Changing a nanobody against a nematode neurotrophic factor homolog

The starting design was a nanobody of 121 residues that sat with its CDR2 and CDR3 loops against a largely helical patch of its target, the mesencephalic astrocyte-derived neurotrophic factor homolog from Rhabditida. All structures were computer models, and every effect on binding was predicted from them, not measured.

Target sequence: MLAGFAALLLIAGSALAQQKPCEVCVKVLTDAMAKVPEAEKSKPDSITKVIREHCKDTRNKDHKFCFYIGALPESATSIMVDVSKPLSWSMPPEKVCEKLKAKDAQICELKYDKPLDWKNIDLKKMRVKELKNILNEWGEVCKGCTEKSEFVKKIEELKPKYVKEEL

Starting nanobody: QVQLVESGGGLVQAGGSLRLSCAASGYTSGIDIMGWFRQAPGKEREGVAAMDVESGKTLYADSVKGRFTISRDKGKNTVYLQMDSLKPEDTATYYCAAIFFRGRSGLTIHWGQGTQVTVSS

Co-folded model of the target and the binder:
Amino acid sequence: MLAGFAALLLIAGSALAQQKPCEVCVKVLTDAMAKVPEAEKSKPDSITKVIREHCKDTRNKDHKFCFYIGALPESATSIMVDVSKPLSWSMPPEKVCEKLKAKDAQICELKYDKPLDWKNIDLKKMRVKELKNILNEWGEVCKGCTEKSEFVKKIEELKPKYVKEEL
Amino acid sequence: QVQLVESGGGLVQAGGSLRLSCAASGYTSGIDIMGWFRQAPGKEREGVAAMDVESGKTLYADSVKGRFTISRDKGKNTVYLQMDSLKPEDTATYYCAAIFFRGRSGLTIHWGQGTQVTVSS
């Protein structure tokens, strides 16, 4: 009984102390690889094609990551070979992202914004810039909005579409 | 709608330095990336350096890493490209770009007119 209790404490301590490394990189590559047919997962060119197609539909931080690795036509540089080749060897996204970090640490410095606490949020106390960011993340526009109250009203109107109630 | 005004190009000897400037005006709200691209005659336009406007993170092409530095004026919509240890292969027209990541159509890029950089051997 005492040994099992000690093991649970160690697991809990490790989870609390650790921030997920390269979180945007890992998420984008994981989501893209889920779209690669099993028969194609050993083919770097097929993986590259799927990642580029996946990247066209990404937004915000995911789109920035896609831009940084050269998965968008407008990207400043391309390191797609360094992404697709290890993935074609069945290297997990976490490991691929660590290898990319060694080449360019800035790729792994992308982080998602802290999730809003929708249960306790007061939109009226937020700045207009923050309200605009919420709409922008949803891909929505507040047409003709000039006052903070109009942005708040638009977000409340759209909230049921984008914010799911948790337990 | 956004206007980009570039300056600082010119002729310089190999090993020399230049500093390019890009002032953004007009509709600057929502710019995600300010960056520099270049195009040599007969070649495709390539990315050189980029800065994420929100976080200040920078990205460099391998060919310029350690030699070029992108930076931004405090409180202004002006970005700079400090180019040190210039080589003849850096000869190109350099373009400033303002990049928007919009949801519906992916990204939109607004280009400056370009400034010539010539590095003599």

Numbering runs sequentially along each chain, with no antibody scheme. In CDR2, D52 and E54 formed salt bridges with target K64, while L59 lay against target Y68. In CDR3, I99 touched target F67, F101 covered target H63, K64 and F67, and the G103 backbone hydrogen-bonded to target R59. Binder L107 rested on the target loop carrying L72 and E74, and binder I109 also met that glutamate.

The first mutant was K57T/F101M. Binder K57 had only grazed target Y68, whereas F101 had lain across target H63, K64 and F67. With these changes, predicted affinity increased greatly, and the mutant became the running best. Threonine settled against target Y68 and Q106, and methionine kept the phenylalanine's partners. The compact threonine may have fitted better than a long, charged lysine, but neither change was tested alone.

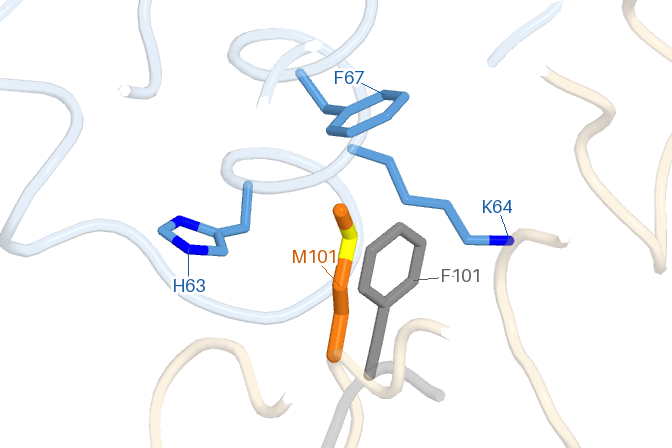
F101M, with the old side chain in gray, the new one in orange, and target H63, K64 and F67 in blue. Only one of the repeated predictions is pictured each time, with dashes for its possible hydrogen bonds; the text goes by what most predictions agree on, which may be fewer bonds.

D52N/G56S altered an aspartate that paired with target K64 and hydrogen-bonded to target Y68, plus a glycine that brushed target Q106. When these went into the binder, predicted affinity fell sharply. The mutant could not be placed reliably on the target. Asparagine lacks the charge for a salt bridge, and serine tolerates fewer backbone shapes than glycine, so either could have been responsible.

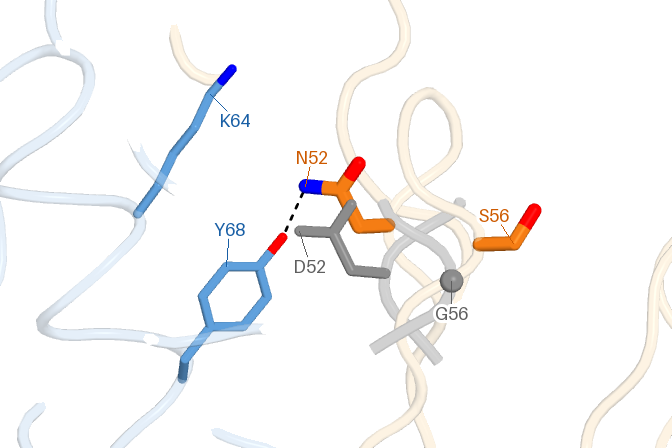
D52N/G56S beside target K64 and Y68.

In T57L/T58S, the first threonine had touched target Y68 and Q106, and the second had bonded to Q106 through its backbone. Swapping in this pair left a weaker predicted binder. Serine kept the bond, but leucine lay against target E109 instead. Binder D52 and L59 lost packing against target Y68 and F67, respectively, and binder E54 approached the like-charged target D113. These costs apparently outweighed a new salt bridge from binder K65 to target D104.

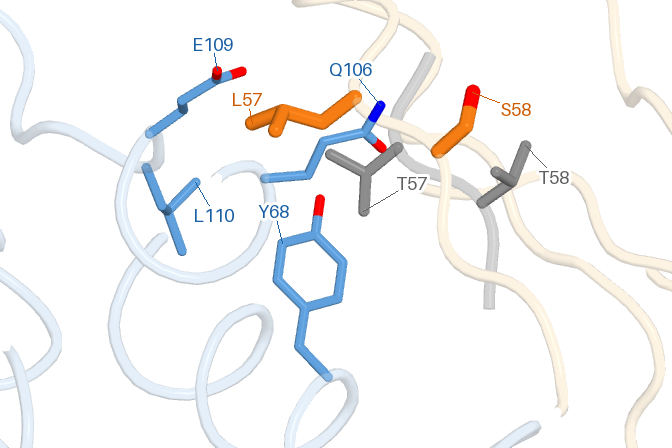
T57L/T58S with target Y68, Q106, E109 and L110.

T58H/I99W replaced the threonine bonded to target Q106 and the isoleucine resting on target F67. With both present, computed affinity decreased steeply. The backbone bond survived, and tryptophan reached target E74 as well as F67, so the contacts did not explain the loss.

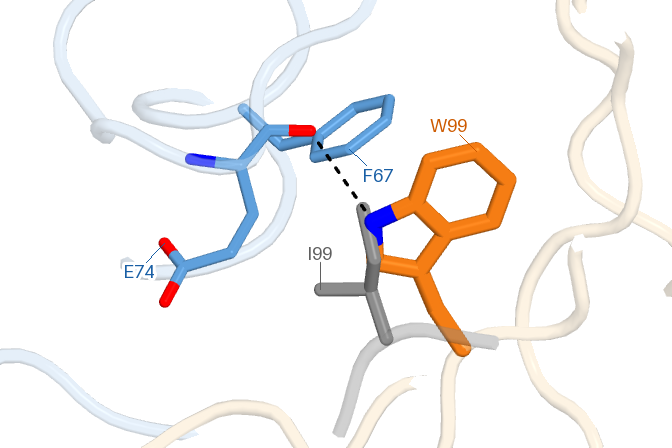
I99W near target F67 and E74.

T58R changed only the residue whose backbone held target Q106. When arginine went in, predicted affinity rose, and T58R joined the running best. The backbone bond remained, binder S55 gained a hydrogen bond to target Y68, and binder D32 eased away from target K64. Since arginine found no new partner, it may have helped indirectly by adjusting how CDR2 sat.

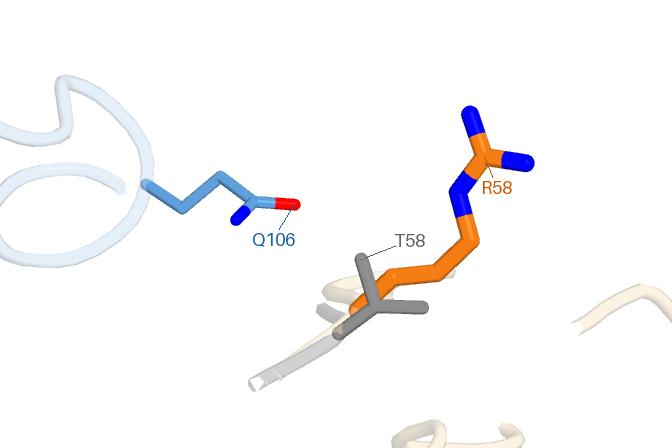
T58R next to target Q106.

G30A/S105V involved a CDR1 glycine with no lasting target contact and a CDR3 serine that skimmed target K56. Swapping these in left a binder predicted to be about as good, and the running best stood. Neither new residue engaged the target steadily, which probably explained the tolerance, although binder D32 and R102 gained contacts with target K64 and N136, respectively.

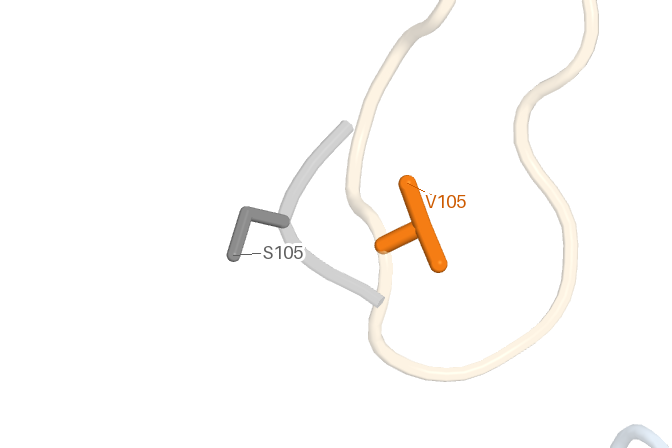
S105V, with no target residue close enough to draw.

R104P replaced a CDR3 arginine that hardly reached target G139. With proline there, predicted affinity stayed roughly level, and the change was not kept. Residue 104 now touched target V141 and made a backbone hydrogen bond to target R59. Extra contacts evidently did not guarantee a gain.

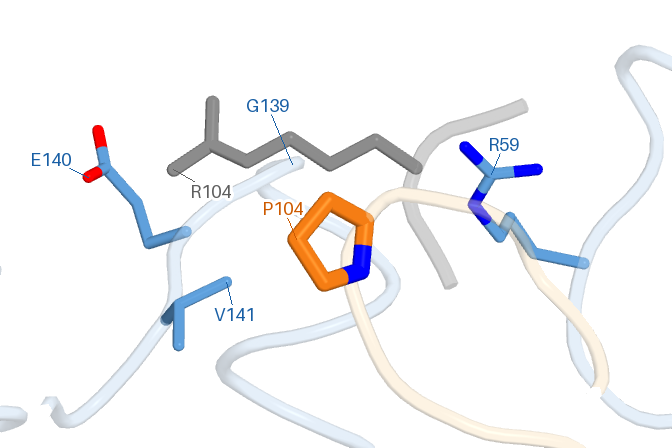
R104P among target R59, G139, E140 and V141.

L59V/R104D changed that same lightly engaged arginine and a CDR2 leucine lying on target F67 and Y68. When the pair went in, modelled affinity fell a long way, and no trustworthy binding arrangement emerged. Valine may have been too short to cover both rings, though the charge reversal could also have mattered.

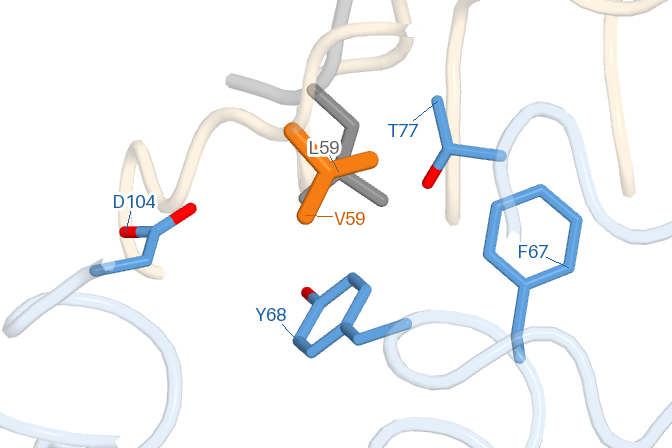
L59V with target F67, Y68, T77 and D104.

A50I/L59I altered two CDR2 residues that touched target F67, the leucine also meeting target Y68. Swapping in the isoleucines weakened predicted binding. Binder I50 reached both rings, but I59 kept only Y68. That target tyrosine lost its packing with binder D52 and its bond to binder S55, while binder E54 neared the acidic target D113. New hydrogen bonds to the backbone of target A76 and G139 did not compensate. The branched side chains may have disturbed the fit around the rings.

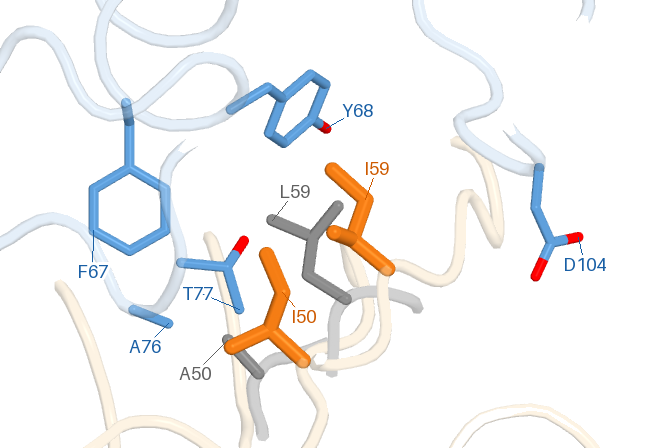
A50I/L59I with target F67, Y68, A76, T77 and D104.

D32L/I99Y replaced a CDR1 aspartate at the fringe of target K64 and the isoleucine on target F67. With these changes, predicted affinity increased, and both entered the running best. Tyrosine lay against target F67 and E74 and hydrogen-bonded to the E74 backbone, while leucine merely brushed target N136. Binder L107 gained contact with target F67, and binder M101 let go of target H63, K64 and F67. The hydrogen bond, which the earlier tryptophan had not made, was a plausible source of the gain, though D32L may have contributed.

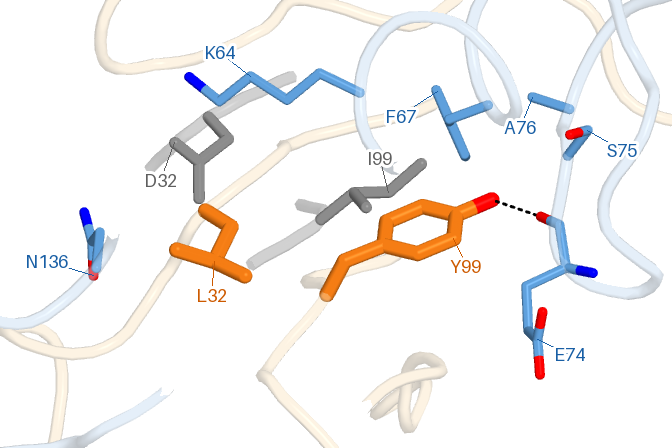
D32L/I99Y with target K64, F67, E74, S75, A76 and N136.

In R102Y/G106M, the arginine had formed a salt bridge with target E74, and the glycine backbone had bonded to target H63. When these CDR3 changes went in, expected affinity fell. Tyrosine found no steady partner, and methionine only grazed target K56 and H63. Losing the polar links was the likely cost.

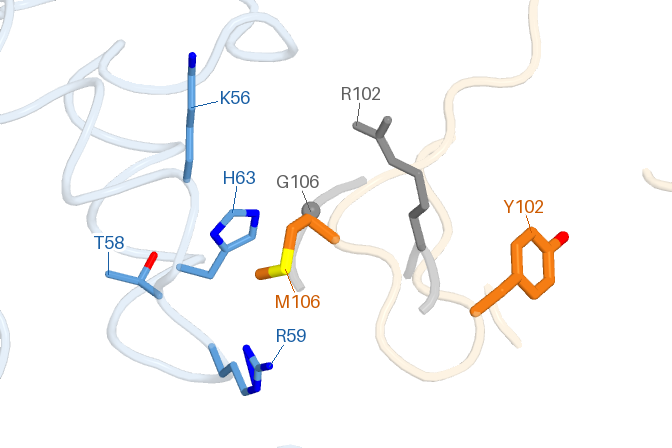
R102Y/G106M near target K56, T58, R59 and H63, with the old binder laid onto the new pose.

Y99I/R102Y changed the tyrosine on target F67 and E74 together with the arginine paired to that glutamate. Swapping these in left a much weaker predicted binder. Isoleucine touched only target F67, residue 102 disengaged, and binder L107 moved from target F67 to H63. Giving up both polar holds on target E74 probably drove the decline.

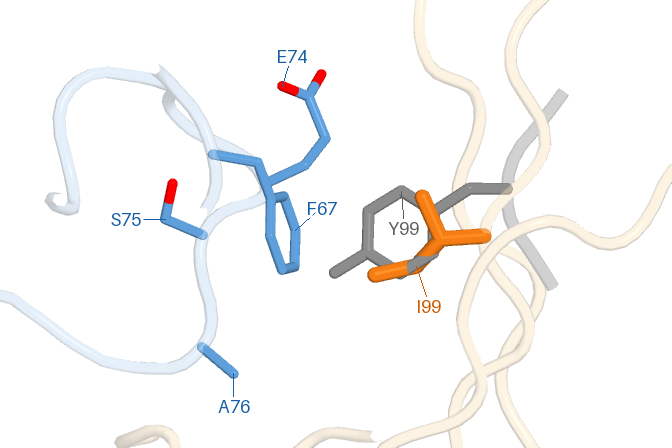
Y99I beside target F67, E74, S75 and A76.

Y27E/Y99D replaced a CDR1 tyrosine that skirted target V141 to G144 and the CDR3 tyrosine on target F67 and E74. With the two acids present, predicted affinity decreased sharply, and the binder's placement became uncertain. Aspartate at 99 would offer little surface to target F67 and might repel target E74, although Y27E could have shared the blame.

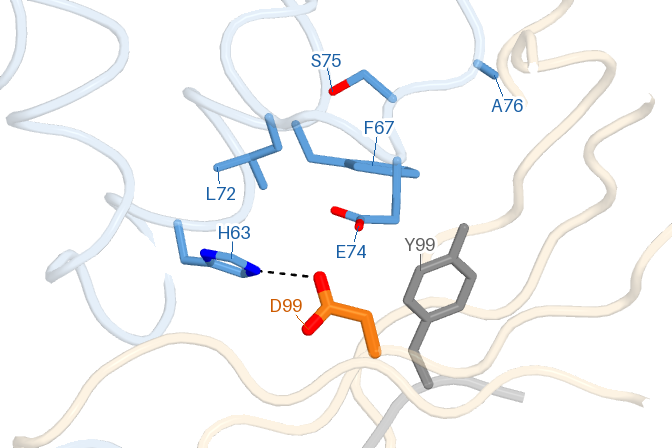
Y99D among target H63, F67, L72, E74, S75 and A76.

Y99I/G106M altered the residues hydrogen-bonded to target E74 and H63, respectively. When these went into the binder, computed affinity fell steeply. Isoleucine retained only target F67, and methionine had no lasting contact, though binder M101 and S105 picked up target H63 and binder R104 met target R59. Both mutants containing Y99I suffered more than R102Y/G106M had, which suggested that binder Y99 mattered considerably.

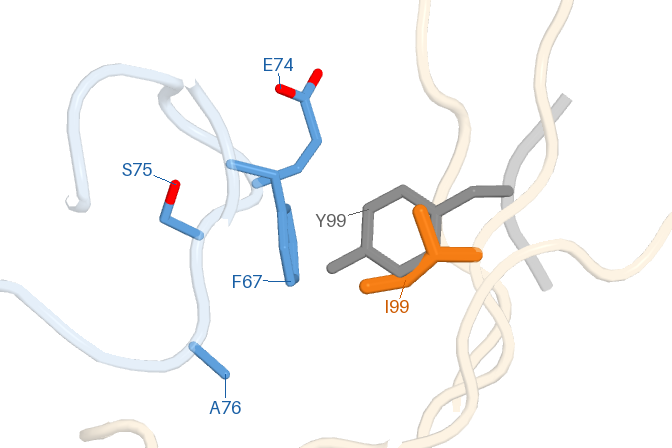
Y99I with target F67, E74, S75 and A76.

R102D/I109F changed two partners of target E74, the arginine that bridged to it and the isoleucine that leaned on it. Swapping in this pair made predicted binding far weaker. The binder shifted, with its L107 gaining contact with target H63. Phenylalanine still met target E74, but aspartate only brushed target N136. Replacing a complementary charge with a like one probably hurt, and the larger ring may have added strain.

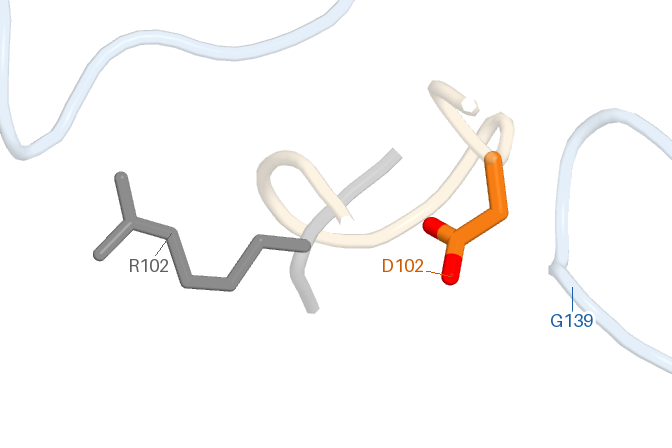
R102D near target G139, with the old binder laid onto the new pose.

The best design overall carried D32L/K57T/T58R/I99Y/F101M. It had a confidently modelled interface and was predicted to bind far better than the start.

Its sequence: QVQLVESGGGLVQAGGSLRLSCAASGYTSGILIMGWFRQAPGKEREGVAAMDVESGTRLYADSVKGRFTISRDKGKNTVYLQMDSLKPEDTATYYCAAYFMRGRSGLTIHWGQGTQVTVSS

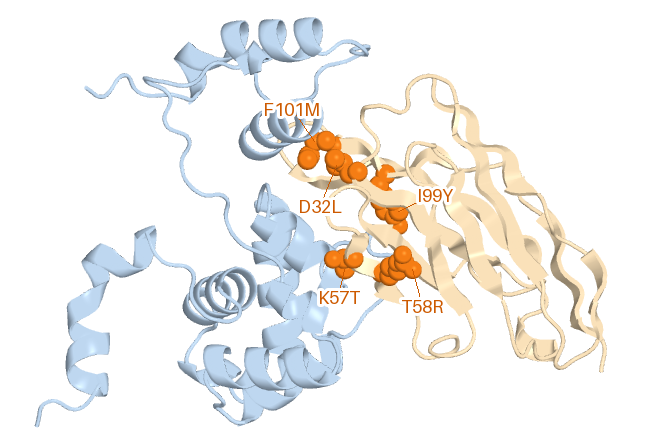
The whole final complex, with the target in pale blue, the binder in pale orange, and side chains that differ from the start as orange spheres.

The predictions favored a binder that covered target F67 and Y68 and offered opposite charges to target K64 and E74. In CDR2, that meant acids at 52 and 54, small hydroxyl side chains at 55 and 57, arginine at 58, and alanine at 50 with leucine at 59. In CDR3, they favored tyrosine at 99 for combined packing and hydrogen bonding, arginine at 102, glycine at 106, and the retained aliphatic side chains at 107 and 109. Binder positions 30, 104 and 105 tolerated some change. Although most evidence came from paired changes, the predictions argued against neutralizing binder D52, placing leucine at 57 or beta-branched residues at 59, and giving up the polar links to target E74.